Design review of a minibinder against an HTH iclR-type domain-containing protein

Target, an HTH iclR-type domain-containing protein: MTRPTSSAARVLRVLKALRGHTLRGLSNTELAKALGESPANITRYMDLLIEEGFATRYEDTGRFAPGIAFLQYAMATADELDRGAARIQELRARIGAHH

Starting binder: SIQEEIDLALLEELSDMMDLLGFLIFMLEAMMEDYQEMGMKKYGAAAKATLKKLIKAYKHNEKVYNEIAASM

Here is the predicted structure of the unmutated complex.
């Protein structure tokens, strides 16, 4: 088994291709050309990304852009790391007070 | 040795975390710029604050990774 391009990998490549295109978005044709995928495959991958909120379709143009769920995921990750660090610092302060 | 096995496991976990953080930073930098260009101040500010935290976490993981690797 070599390095096959799984459907999951192709979906992630579509998401990465939307990077920097939030204002106007990219069309199905532009995504298909950029990624070497059929228009039908782009539709299938975009439907999945839109269902999960990681991509959105602009009603007026039909173009695709990154969705808000990605920002929400990044914020949640950052908050978890902050809370973990704060909790550890609190415990260190209480232990260190005895030295 | 047991110590070497622990160190290698920690390096792998730190590397995985840095890969995740790197991906989040990579995507969010462009999204922050887009939000700012679009005049979406609330989303732009949230993205900027989040980026600061992610970059700080990335640098911390990188520092610990290098310290462990140098000690082996």
């Amino acid at each position: 088994m070599t390095r096959p391009t799984s459907s999951a990998a192709r979906v992630l490549r579509v998401l990465k291709a939307l990077r920097g295109h939030t204002l106007r978005g990219l069309s199905n044709t532009e995504l298909a050309k950029a990624l070497g995928e059929s228009p039908a495959n782009i539709t299938r991958y975009m439907d999945l990304l839109i269902e999960e909120g990681f991509a959105t379709r602009y009603e007026d143009t039909g173009r695709f852009a990154p969705g808000i769920a990605f920002l929400q995921y990044a914020m949640a990750t950052a908050d978890e790391l902050d809370r973990g660090a704060a909790r550890i610092q609190e415990l260190r302060a209480r232990i260190g007070a005895h030295h | 040795s047991i110590q070497e096995e622990i160190d290698l496991a920690l390096l792998e976990e730190l590397s995985d975390m840095m890969d995740l953080l790197g991906f989040l930073i990579f995507m969010l930098e462009a999204m922050m710029e887009d939000y700012q260009e679009m005049g979406m101040k609330k989303y732009g500010a949230a993205a900027k604050a989040t980026l600061k935290k992610l970059i700080k976490a990335y640098k911390h993981n990188e520092k610990v990774y290098n310290e462990i690797a140098a000690s082996m």

All structures and binding effects described here are computed, not measured.

1. If L to Y at position 28 is introduced, binding is predicted to suffer. In the starting binder, which serves as the template, L28 lies in helix 1 and rests against target L71. With tyrosine there, the binder cannot be placed reliably, which suggests that the site has too little room for an aromatic ring. The template keeps L28.

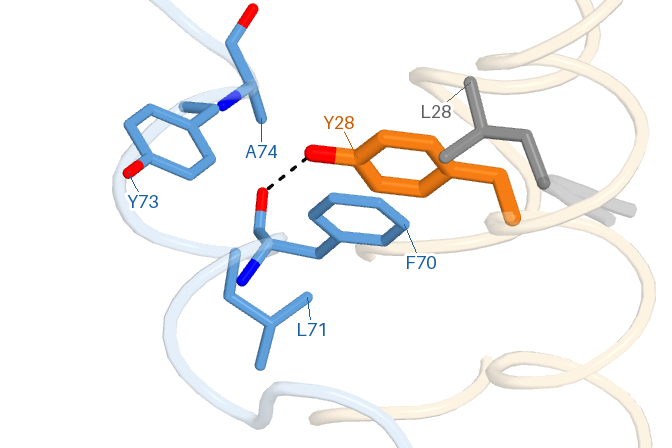
L to Y at position 28, with the old side chain in gray, the new one in orange, and target F70, L71, Y73 and A74 in blue. Dashes in these pictures mark polar contacts in a single prediction; the text counts only contacts that most of the models share.

2. The predicted effect on affinity of L to Y at position 54 is detrimental. Binder L54, in helix 2, sits against target A78, and the variant yields no dependable binding geometry. An alanine lets a neighbouring helix come close, so the larger tyrosine may hold the two helices apart. The substitution is dropped.

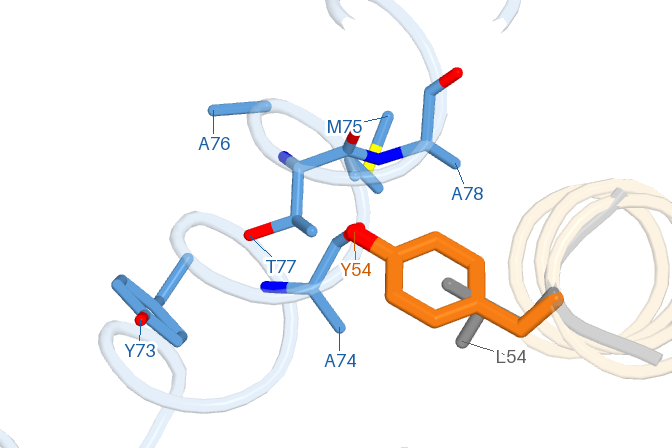
L to Y at position 54, overlaid on the template's pose, with target Y73 through A78.

3. L to R at position 54 is a probable impairment to binding. The leucine against target A78 gives way to a long, charged side chain, and the modelled complex becomes uncertain. Both the extra length and the cost of burying a charge could contribute. L54 stays.

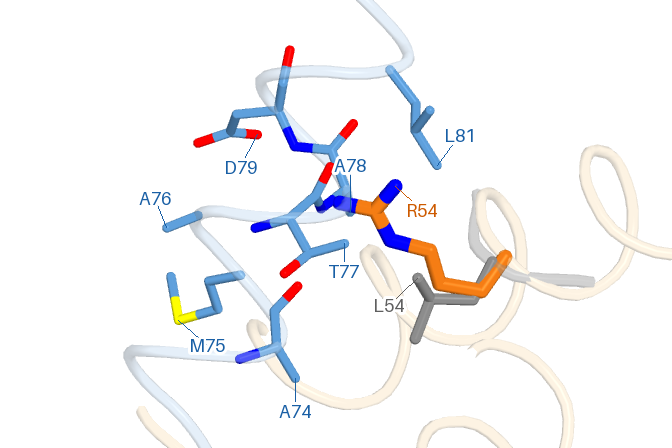
L to R at position 54, overlaid on the template's pose, with target residues including A74, A78 and D79.

4. With L to A at position 24, predicted engagement of the target wanes. Binder L24 reaches from helix 1 to target F70, Y73 and T77, whereas the alanine variant has no reliable placement. A methyl group is probably too short to cover this largely aromatic patch. The template keeps L24.

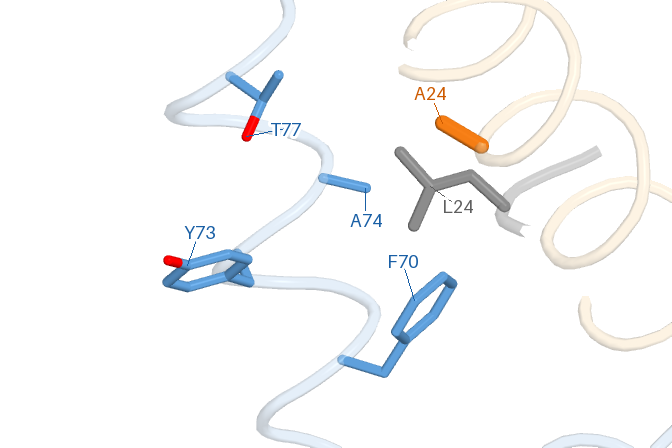
L to A at position 24, with target F70, Y73, A74 and T77.

5. If A to G at position 30 is introduced, binding is predicted to improve. The alanine in helix 1 leans on target R19, which glycine only grazes. Elsewhere, binder F26 gains contact with target K16, and binder L28 with target A74. Glycine usually costs helix stability, but removing the methyl group may let this helix settle more snugly. The variant becomes the template.

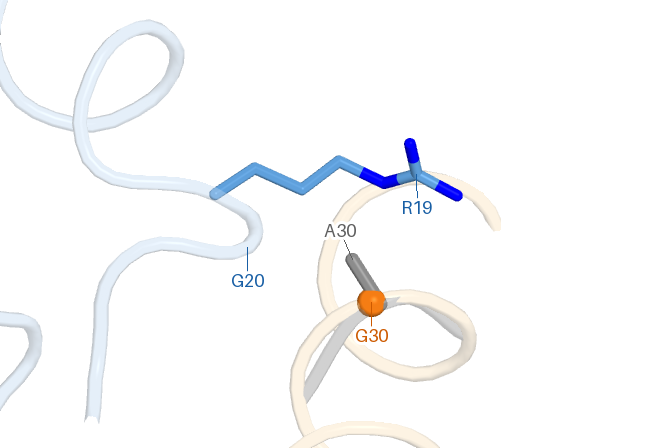
A to G at position 30, with target R19 and G20.

6. The expected effect on affinity of L to R at position 54, now alongside G30, is strongly detrimental. Leucine still meets target A78 in the template, and arginine again leaves the binding geometry unresolved. The nearby negative charge of target D79 apparently does not compensate. The template is unchanged.

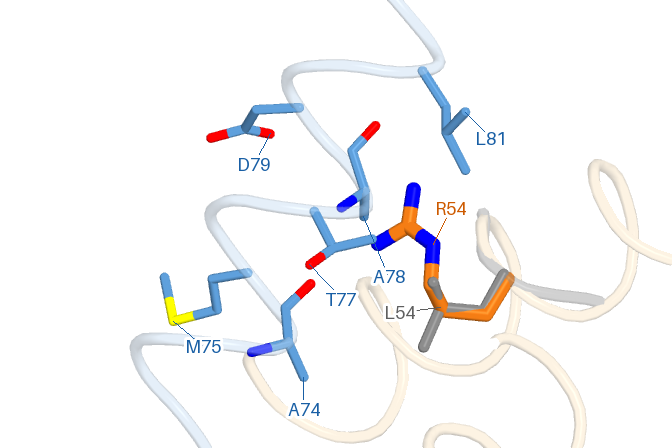
L to R at position 54, overlaid on the template's pose, with target residues including A78, D79 and L81.

7. L to T at position 28 is a probable large improvement in binding. Leucine presses on target L71 and A74, while the smaller threonine only brushes these and target F70. Far along helix 1, binder D7 gains a salt bridge to target R92, and binder L10 gains contact with target I88 and R92. Binder M27, M38 and K53 lose their packing against target K16, T22 and A78, respectively. Taken with the tyrosine result, this suggests that less bulk at position 28 lets the helix lie along more of the target. T28 joins G30 in the template.

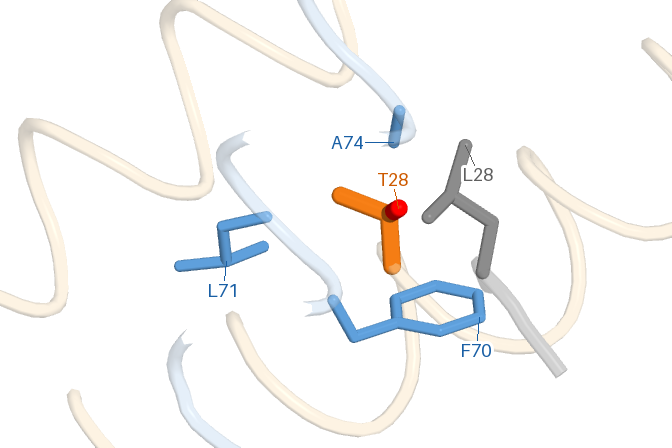
L to T at position 28, with target F70, L71 and A74.

8. With M to H at position 17, predicted engagement of the target persists essentially unchanged. Either side chain reaches from helix 1 to target L81 and G84, so this spot seems to tolerate a more polar residue of similar size. The template keeps M17.

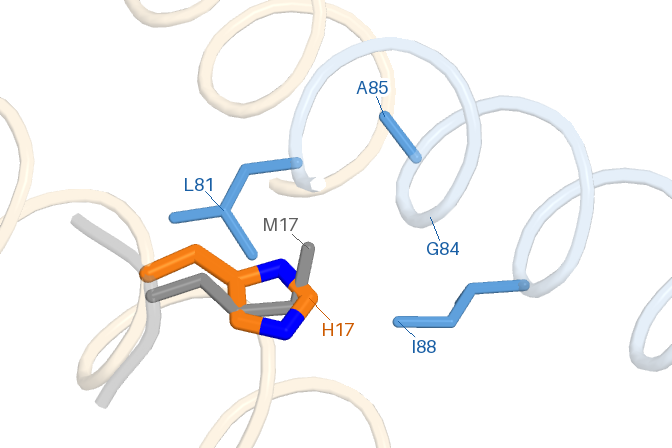
M to H at position 17, with target L81, G84, A85 and I88.

9. If L to W at position 54 is introduced, binding is predicted to suffer severely. Binder L54 now touches both target A74 and A78, and the tryptophan variant gives no trustworthy complex. Tyrosine, arginine and tryptophan are all larger than leucine, so crowding is the simplest shared explanation. L54 is retained.

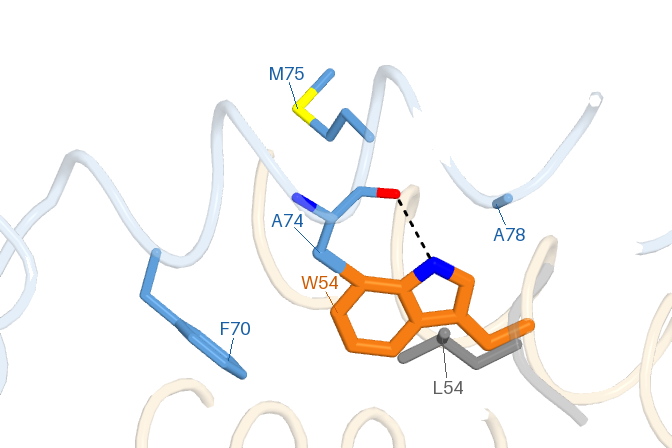
L to W at position 54, with target F70, A74, M75 and A78.

10. For E to D at position 67, no appreciable effect on affinity is expected. Binder E67, late in helix 2, hydrogen bonds to target Q89, which the shorter aspartate scarcely reaches. That bond probably adds little, as is common where water competes for polar groups. E67 stays.

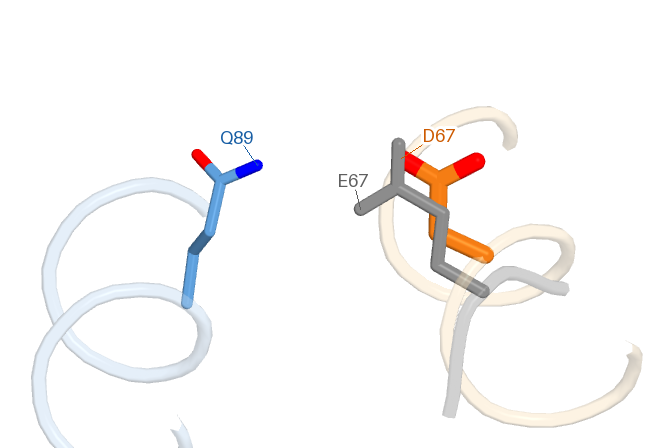
E to D at position 67, with target Q89.

11. M to W at position 31 is a probable impairment to binding. Binder M31, in helix 1, fits against target P66, F70 and L71. Tryptophan keeps these neighbours and adds target G67 and I68, while binder D7 gains packing against target R92. The added contacts do not explain the setback, though a rigid ring may fit less comfortably than flexible methionine. The template keeps M31.

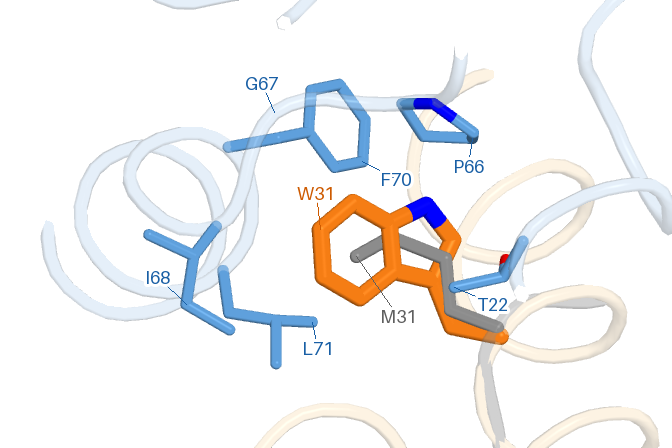
M to W at position 31, with target T22, P66, G67, I68, F70 and L71.

12. With M to G at position 38, predicted engagement of the target intensifies greatly. Methionine at the end of helix 1 lies against L23 in a target loop. Glycine hardly touches that residue, but binder Y35 now meets it. Removing the long side chain may let the tyrosine ring approach, and glycine may also suit the turn out of the helix. G38 is carried forward with T28 and G30.

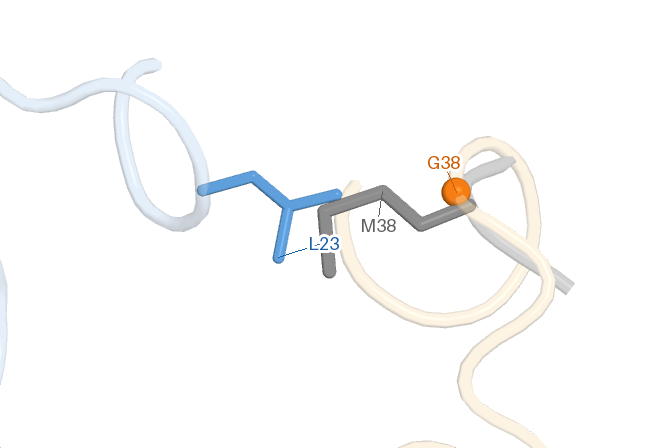
M to G at position 38, with target L23.

13. If L to F at position 10 is introduced, predicted binding stays about level. Binder L10, early in helix 1, contacts target I88 and R92, and phenylalanine extends that reach to target L91 and I95. The wider coverage brings no evident benefit, so leucine seems sufficient and remains in the template.

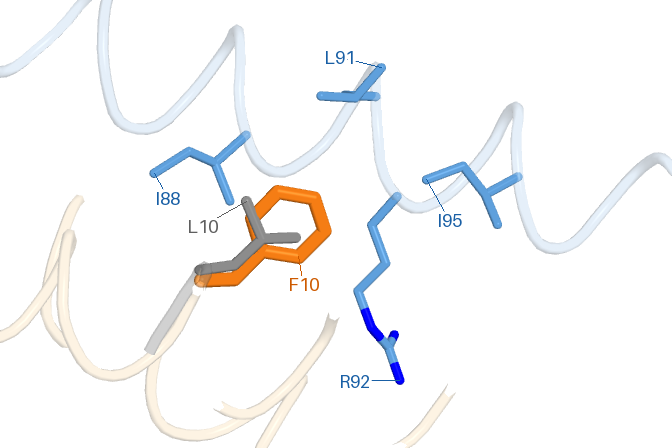
L to F at position 10, with target I88, L91, R92 and I95.

14. The expected effect on affinity of L to F at position 14 is negligible. This helix 1 position keeps its contact with target I88 and adds target A85, while binder M27 regains target K16. However, binder I6, L10 and E13 lose touch with target I95, R92 and I88, respectively. The gains and losses may cancel, and L14 stays.

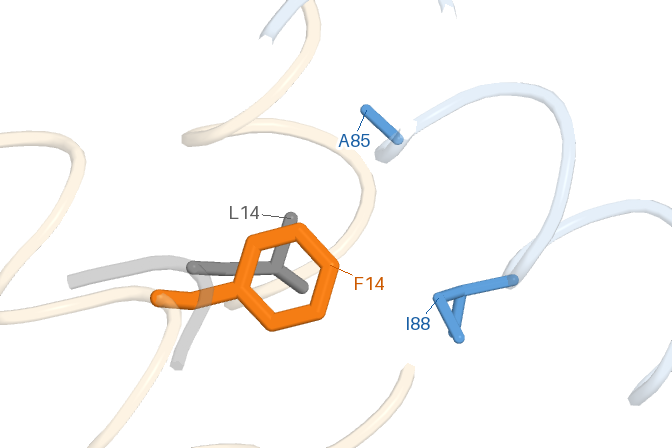
L to F at position 14, with target A85 and I88.

15. T to I at position 50 is a probable wash for binding. Both of these beta-branched residues reach from helix 2 to target L71, A74 and M75. Shape may therefore matter more here than the choice between a hydroxyl group and extra hydrocarbon. The template keeps T50.

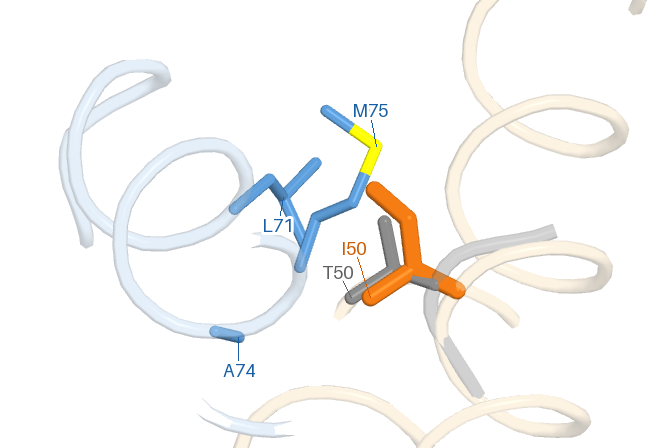
T to I at position 50, with target L71, A74 and M75.

16. With M to I at position 27, modelled engagement of the target holds about steady. Methionine in helix 1 spans target L15, R19, P66 and F70, whereas isoleucine meets target L15, K16 and F70. Binder F23 picks up target L12, and binder E33 forms a salt bridge with target R19, perhaps offsetting the shorter reach. M27 is retained.

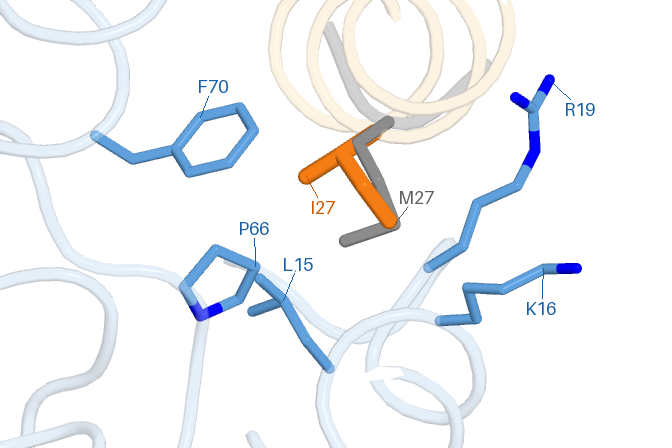
M to I at position 27, with target L15, K16, R19, P66 and F70.

17. If A to R at position 49 is introduced, little change in binding is predicted. Alanine in helix 2 only skims target M75, while arginine lies against it, and binder M27 regains target K16. The position probably sits at the rim of the interface, where a charge can stay in water and extra contact counts for little. The template keeps A49.

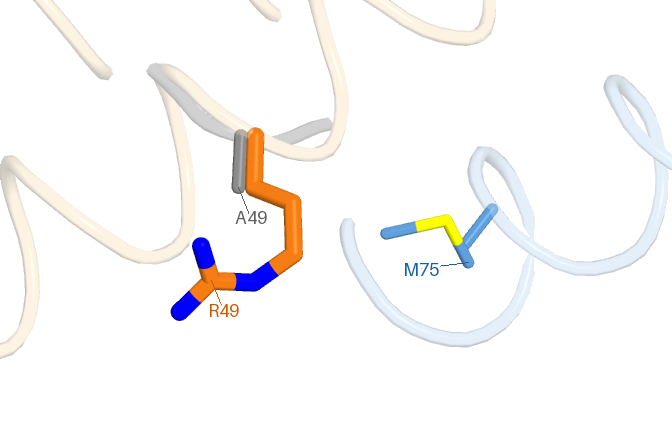
A to R at position 49, with target M75.

The best design overall is the template from trial 12, which carries L to T at position 28, A to G at position 30 and M to G at position 38. It is predicted to bind far better than the starting binder, and its interface is modelled with confidence.

Final binder: SIQEEIDLALLEELSDMMDLLGFLIFMTEGMMEDYQEGGMKKYGAAAKATLKKLIKAYKHNEKVYNEIAASM

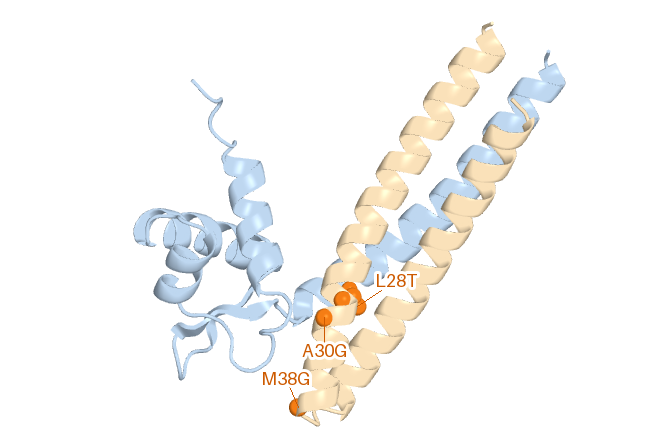
The final complex, with the target in pale blue, the binder in pale orange and the substitutions at positions 28, 30 and 38 as orange spheres.

The predictions favor a long hydrophobic face on helix 1. Binder F23, L24, M27 and M31 gather around target F70, and binder L10, L14, M17, L20 and L21 continue the strip along target T77, L81 and I88. Position 24 appears to need more bulk than alanine offers, and position 31 prefers methionine to tryptophan. On helix 2, binder T50 and L54 cover target L71, A74, M75 and A78. Leucine is the favored residue at position 54, where tyrosine, arginine and tryptophan are best avoided.

The predictions also favor small side chains beside this core: threonine at position 28, where tyrosine fares poorly, and glycine at positions 30 and 38, facing the target loop from R19 to L23. Each gives up direct contact while other binder residues gain it.

Polar pairs border the modelled interface. Binder D7, E29 and K53 form salt bridges with target R92, R19 and D79, respectively, while binder D34 hydrogen bonds to target T22 and binder H60 to target D82. No trial isolates their contributions. Binder positions 10, 14, 17, 27, 49, 50 and 67 accept the substitutions tried without clear gain. Overall, the predictions favor keeping the medium-sized hydrophobic core and relieving bulk next to it over enlarging side chains for extra contact.